Shaping an antibody Fv against a DUF6950 domain-containing protein

A lone tryptophan stood out at this site, in a loop beside a helical surface rich in alanine and flanked by arginines. The site belonged to a DUF6950 domain-containing protein from Alphaproteobacteria, and the binder was an antibody Fv. Every structure and outcome described here came from a model's predictions, and none was checked by experiment.

The target sequence was: MTRLPDWPERLAALITAAERRPFDAARWNCGRFAMATVVACTGERPSWQHCPTLAEMADTAGYPRVPVPFAGAGDVVLAANPDRLGVVLDAGRAAFVGASGLVRLPITACAIAWRVG

The starting Fv was: VH: QVQLVQSGAEVKKPGASVKVSCKAFGYTIDFGFSHWVRQAPGQGLEWVGWIFLGTPFTNYAQKFQGRVTMTRDTSISTAYMELSRLRSDDTAVYYCARFIHARGAIHIWGQGTMVTVSS VL: DIQMTQSPSSVSASVGDRVTIACRASESGTSDLNWYQQRPGKAPQLLIYATKYLQSGVPSRFSGSGSGTDFTLTINSLQPEDFATYYCQQTYTAEFTFGGGTKLEIK

Numbering ran sequentially along each chain, with no antibody scheme applied. Binder residues are marked VH or VL, and unmarked ones are the target's. Each round made one or two replacements in the best design so far, the incumbent, and was judged against it.

Round one paired VH F33V, in CDR-H1, with VH T55P, in CDR-H2, and the predicted effect on binding was unfavorable. An aromatic ring shrank to a small branched side chain, and a threonine gave way to rigid proline. Neither the start nor the variant could be placed reliably on the target, so contacts offered no explanation.

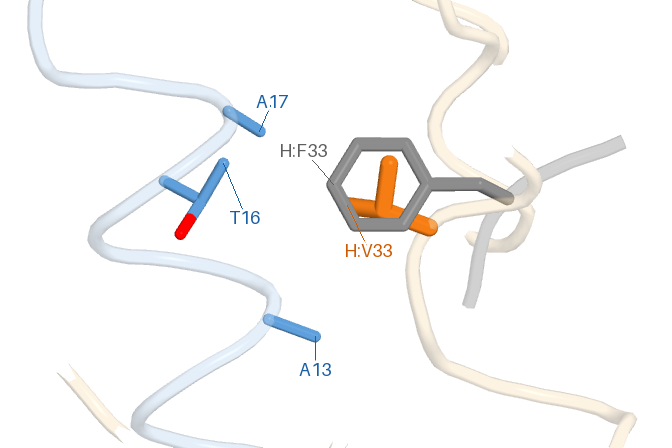
VH F33V, with the old side chain in gray, the new one in orange, and target Ala13, Thr16 and Ala17 in blue. Dashes in these pictures mark polar contacts in a single prediction; only those that persist from model to model count as bonds in the text.

In round two, VH F31Y with VH F57S raised a flag for a possible loss of predicted affinity. One ring gained a hydroxyl, and the other was exchanged for a small polar group. The binding geometry remained uncertain, and the loss could not be assigned to either replacement.

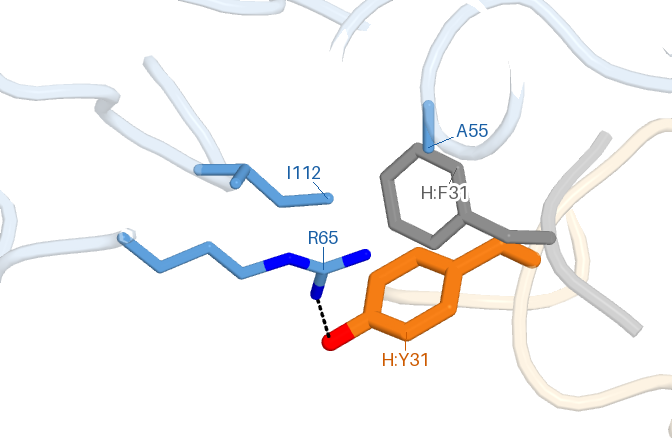
VH F31Y near target Ala55, Arg65 and Ile112, with the old binder laid onto the new pose.

The round three variant, VH I29N with VH N59D, was a weaker predicted binder than the incumbent. It made a hydrophobic CDR-H1 position polar and added negative charge to CDR-H2. Again there was no dependable structure to interpret, and the starting design stayed in place.

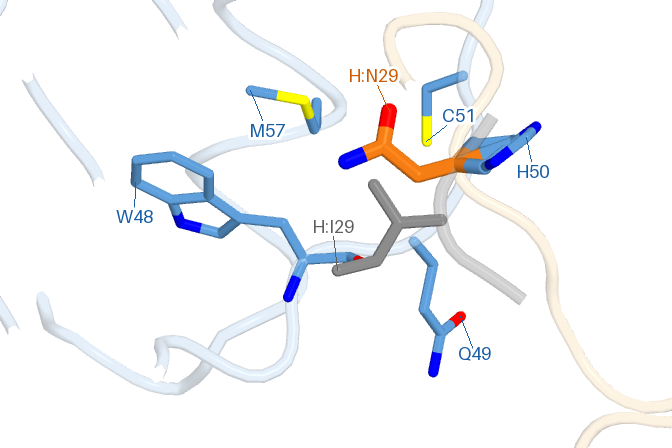
VH I29N near target Trp48, Gln49 and His50, with the old binder laid onto the new pose.

Round four combined VH T55P with VH H101R, and the computed effect on binding was favorable. A credible complex now appeared, in which VH Pro55 rested against Leu14 while VH Arg101, in CDR-H3, only grazed Thr16. Proline restricts the backbone and offers a nonpolar ring, which may have suited the leucine. But it had not helped enough alongside VH F33V, and this round did not separate it from the arginine. Both replacements were carried forward.

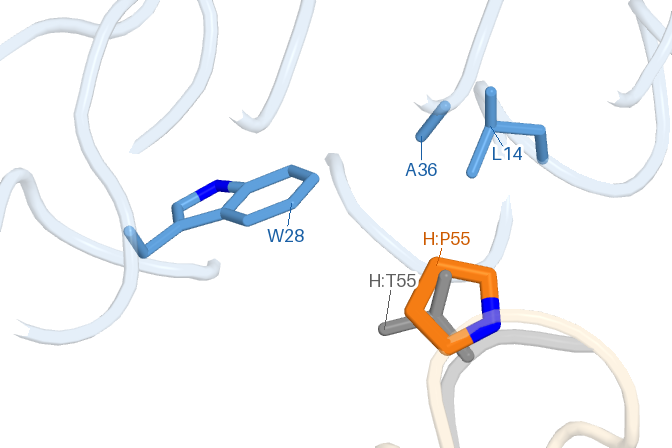
VH T55P with target Leu14, Trp28 and Ala36.

Round five, VH D30Y alone, was flagged for a large loss of predicted affinity. In the incumbent, VH Asp30 formed a salt bridge with Arg10. Tyrosine is bulkier and uncharged, and with it the model no longer settled on a binding position. The likely lesson was that the target's arginine favored a negative partner.

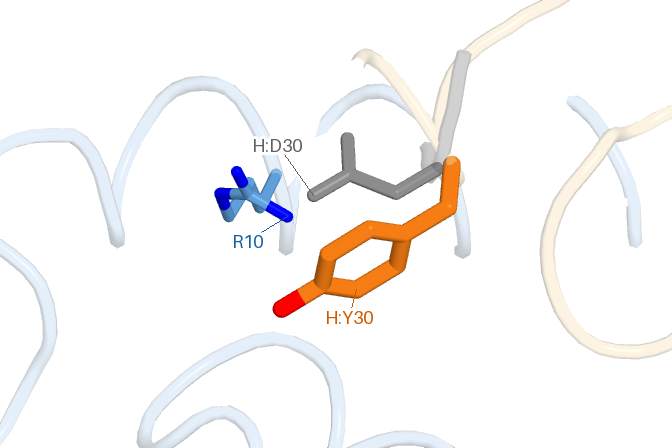
VH D30Y beside target Arg10, with the variant laid onto the earlier pose.

The round six variant, VH D30A with VH T58D, was modelled as a far weaker binder than the incumbent. Alanine removed the charge that had paired with Arg10, and the docking became uncertain. VH Thr58 had made a backbone hydrogen bond to Arg21, which a new side chain need not abolish. The result agreed with a need for VH Asp30, although the second replacement may have contributed.

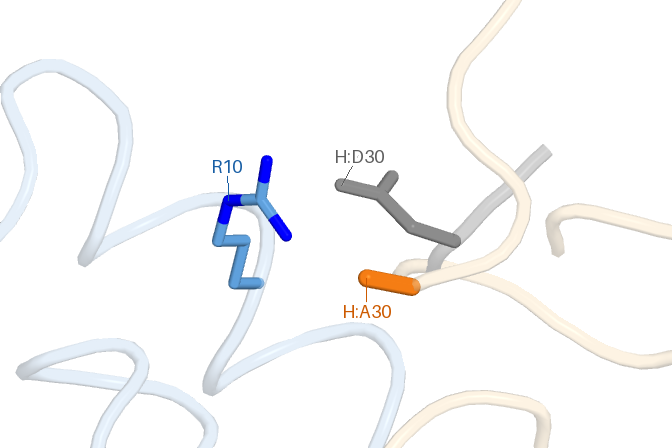
VH D30A beside target Arg10.

Round seven brought VH F31L and VH F57I, with a strongly unfavorable effect on predicted binding. VH Phe31 had leaned on Arg10, while VH Phe57 had nestled among Ala17, Ala18, Arg21 and Trp28. Both new side chains were hydrophobic, yet no reliable complex emerged. Apparently greasiness alone was insufficient, and at least one position needed the size or flatness of a ring.

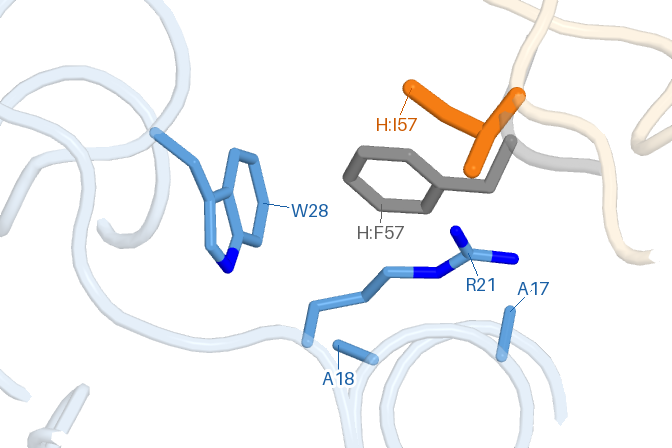
VH F57I overlaid on the earlier pose, with target Ala17, Ala18, Arg21 and Trp28.

In round eight, the flag on VH F31N with VH F57V was for a steep drop in computed affinity. A small amide replaced the ring at Arg10, and a short branched group replaced the ring beside Trp28. The Fv lost its defined placement, plausibly because it had less surface to pack with, though the two positions were again confounded.

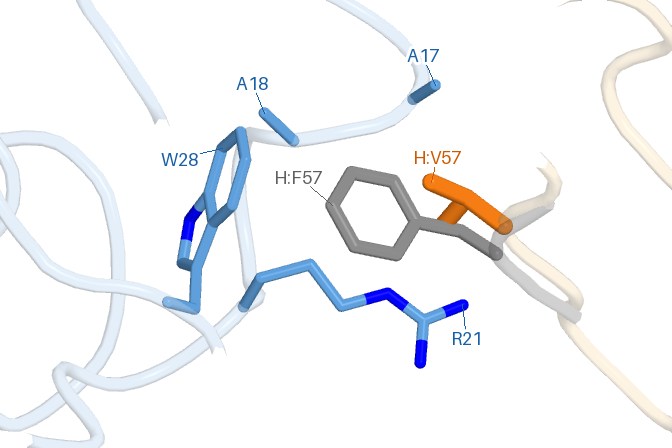
VH F57V overlaid on the earlier pose, with target Ala17, Ala18, Arg21 and Trp28.

The VH F57G variant of round nine was expected to bind far more weakly than the incumbent. Glycine left no side chain to cover Ala17, Ala18, Arg21 and Trp28, and no trustworthy complex remained. This isolated the position and suggested that the phenylalanine's packing mattered in its own right, although glycine could also have loosened the loop.

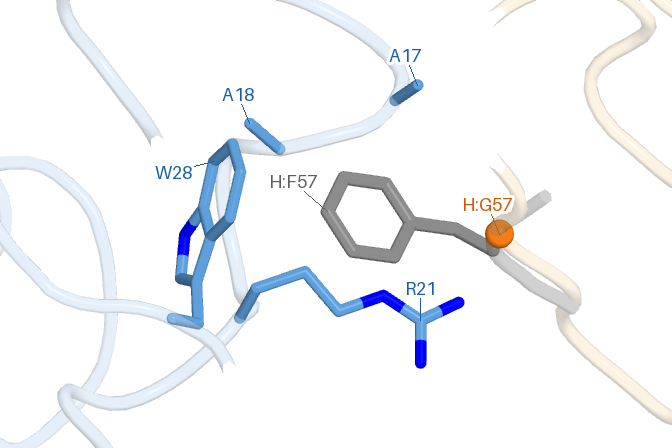
VH F57G overlaid on the earlier pose, with target Ala17, Ala18, Arg21 and Trp28.

Round ten introduced VH F52Y and VH T58Y, and the modelled effect on binding was sharply unfavorable. VH Phe52 had lain against Ala13, Leu14 and Ala17, a nonpolar patch where an added hydroxyl might find neither room nor a partner. A large ring in place of VH Thr58 might equally have disturbed the backbone bond to Arg21. The variant's placement was too uncertain to decide between them.

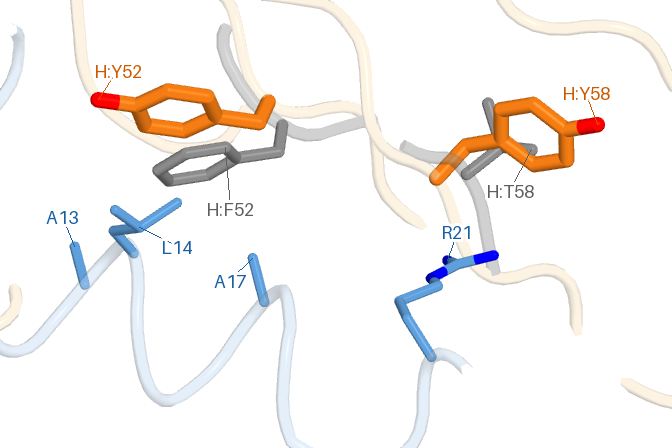
VH F52Y and VH T58Y overlaid on the earlier pose, with target Ala13, Leu14, Ala17 and Arg21.

Round eleven, VH F31W, was flagged for a large gain in predicted affinity. The phenylalanine had packed only against Arg10. Tryptophan kept that contact, reached onward to Leu14, Val39 and Ala40, and formed a hydrogen bond to the Arg10 backbone. Its indole offers both a broader nonpolar face and an NH donor, which probably let it fill a hydrophobic patch while anchoring its edge. This variant became the incumbent.

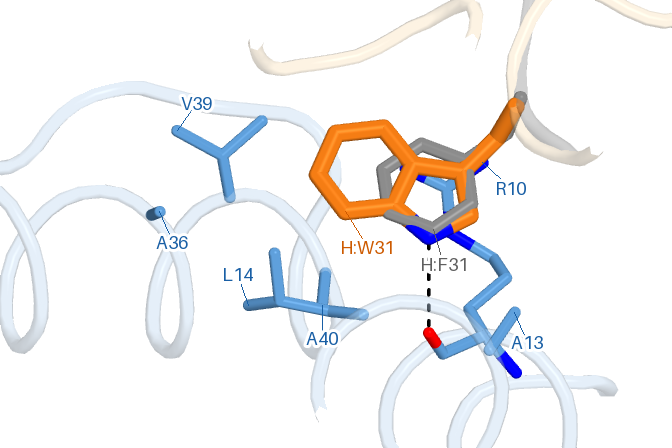
VH F31W with target Arg10, Leu14, Val39 and Ala40.

The round twelve variant, VH P55T with VH F57E, was a far weaker predicted binder than the incumbent. VH Pro55 had by now been touching both Leu14 and Trp28, and threonine kept only Trp28. VH Glu57 still met Ala17 and Arg21, even forming a salt bridge with the arginine, but gave up Ala18 and Trp28. Elsewhere, VH Thr58 lost its backbone bond to Arg21, and VH Ala102 came away from Glu9. A new charge pair apparently could not repay those combined losses.

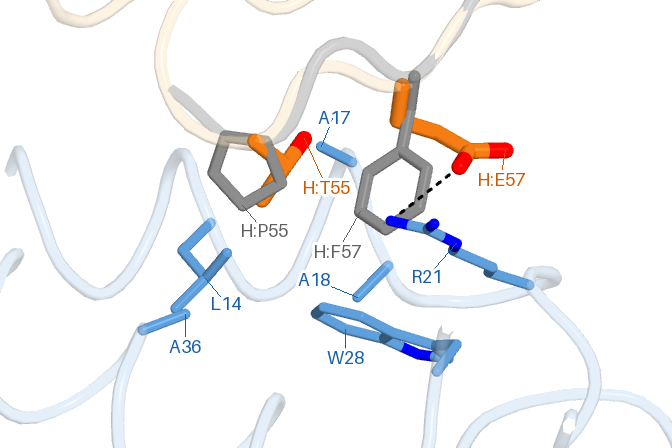
VH F57E and VH P55T with target Leu14, Ala17, Ala18, Arg21 and Trp28.

Round thirteen joined VH F33L to VH R103V, with a heavily unfavorable effect on computed binding. VH Phe33 had covered Ala13, Thr16 and Ala17 along the helix, whereas VH Arg103 had no lasting contact with the target. The variant could not be docked with confidence. Loss of the ring was the more direct explanation, but an indirect effect on CDR-H3 remained possible.

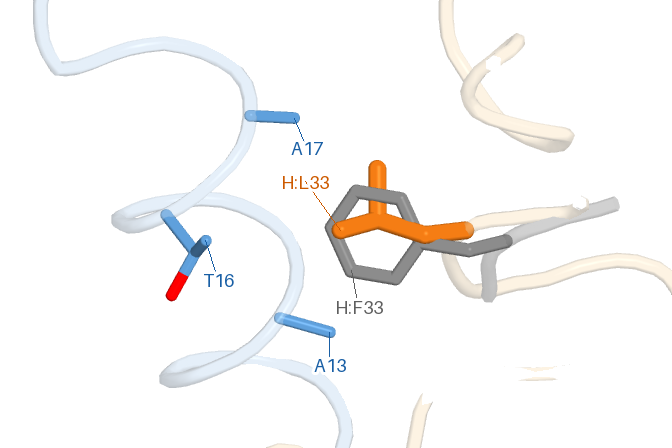
VH F33L with target Ala13, Thr16 and Ala17.

In round fourteen, VL S31R was flagged as making little or no difference to predicted affinity. Neither serine nor arginine at this CDR-L1 position engaged the target consistently, so the extra length and charge presumably had little to act on. The replacement was not kept.

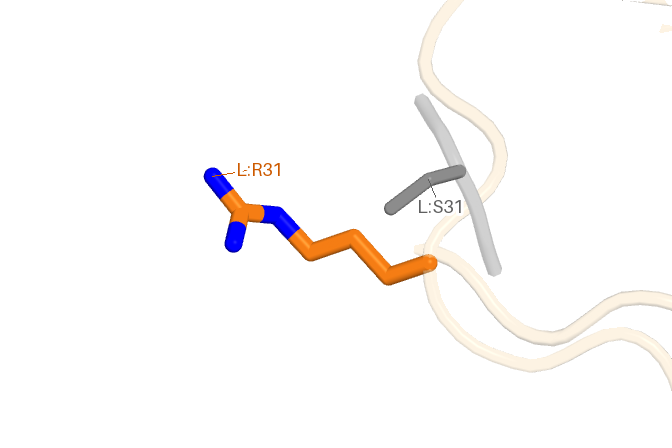
VL S31R, with no target residue close enough to be drawn.

The VH W31D variant of round fifteen was computed to bind far more weakly than the incumbent. Aspartate might have seemed a natural partner for Arg10, but its side chain could neither donate the indole's hydrogen bond nor span Leu14, Val39 and Ala40. The complex lost its definition, suggesting that this position called for a large ring more than a complementary charge.

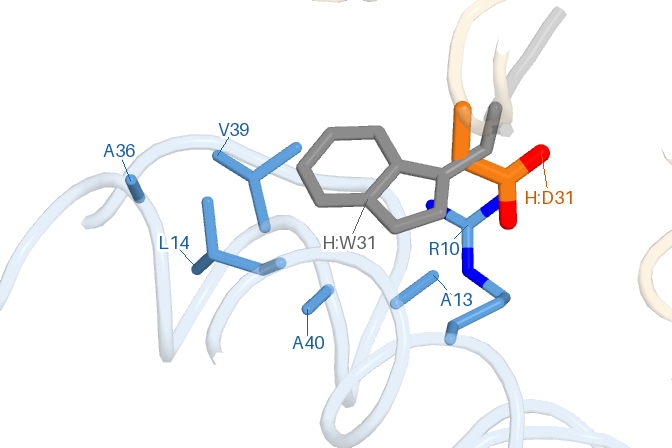
VH W31D overlaid on the earlier pose, with target Arg10, Leu14, Val39 and Ala40.

Round sixteen paired VH R101H with VL Y92K, and the predicted effect on binding was favorable. VH Arg101 had brushed Glu9, Ala12 and Ala13, while the restored histidine only skimmed Glu9. VH Ala102 also lost its packing against Glu9. In CDR-L3, neither VL Tyr92 nor VL Lys92 held a steady contact. The contacts therefore did not explain the gain, though the arginine was evidently dispensable in this setting. Both replacements entered the incumbent.

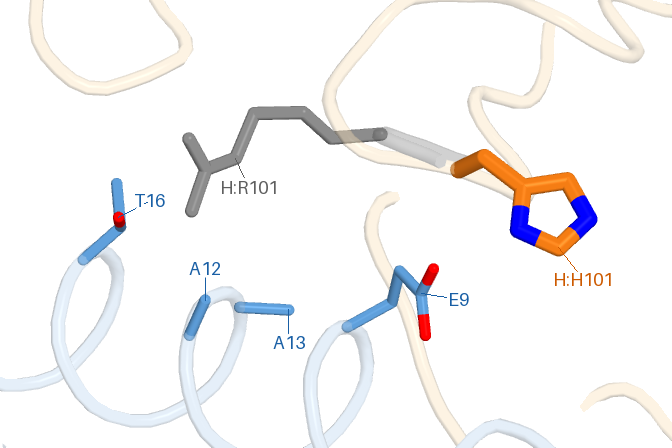
VH R101H with target Glu9, Ala12, Ala13 and Thr16.

In round seventeen, VH W50E with VH F52K drew a flag for a large loss of modelled affinity. VH Trp50 had pressed on Ala17, and VH Phe52 on Ala13, Leu14 and Ala17. With both rings exchanged for charged groups, no convincing binding position remained. These nonpolar target side chains probably offered nothing to offset the cost of stripping water from a charge.

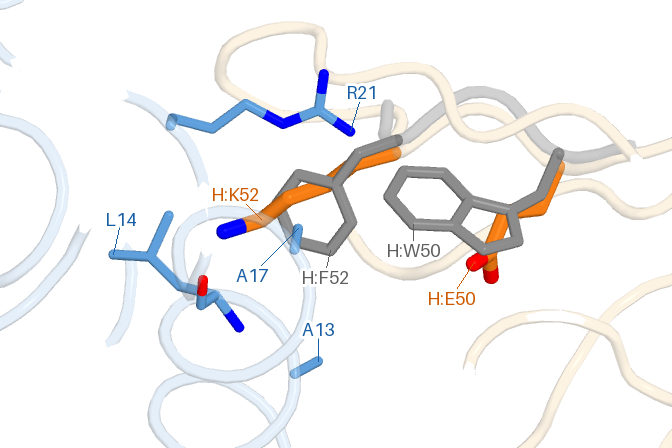
VH F52K and VH W50E overlaid on the earlier pose, with target Ala13, Leu14, Ala17 and Arg21.

The best design overall was the round sixteen variant, which differed from the start by VH F31W, VH T55P and VL Y92K. It ranked far above the start in predicted binding, and its interface was modelled with confidence.

Its sequence was: VH: QVQLVQSGAEVKKPGASVKVSCKAFGYTIDWGFSHWVRQAPGQGLEWVGWIFLGPPFTNYAQKFQGRVTMTRDTSISTAYMELSRLRSDDTAVYYCARFIHARGAIHIWGQGTMVTVSS VL: DIQMTQSPSSVSASVGDRVTIACRASESGTSDLNWYQQRPGKAPQLLIYATKYLQSGVPSRFSGSGSGTDFTLTINSLQPEDFATYYCQQTKTAEFTFGGGTKLEIK

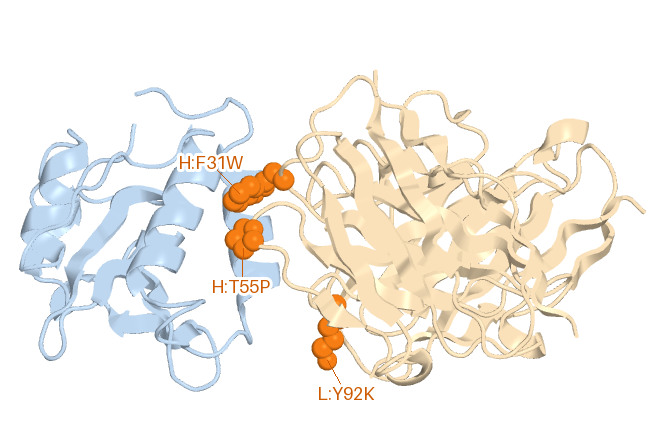
The whole final complex, with the target in pale blue, the binder in pale orange and the side chains that differ from the start as orange spheres.

So what did this target want from a binder? The predictions favored a broad aromatic surface, built from CDR-H1 and CDR-H2, laid over the mostly small side chains of the helical face. VH Phe33, VH Trp50 and VH Phe52 gathered around Ala17, and VH Phe57 extended that cover to Ala18, Arg21 and Trp28, with compact VH Pro55 against Leu14 and Trp28. The clearest single gain came from VH Trp31, which combined wide nonpolar packing with a hydrogen bond to the target's backbone. At the flanks, the predictions favored an acidic VH Asp30 facing Arg10 and an undisturbed backbone bond between VH Thr58 and Arg21.

The changes they disfavored were removing that aspartate, shrinking the rings, or trading them for charges, even beside an arginine. Aliphatic substitutes and an added hydroxyl also fared poorly, though only in paired replacements. CDR-H3 and VL made little direct contact and yielded no clear side-chain rule. Above all, the predictions favored keeping the center aromatic and leaving charge pairing to the edge.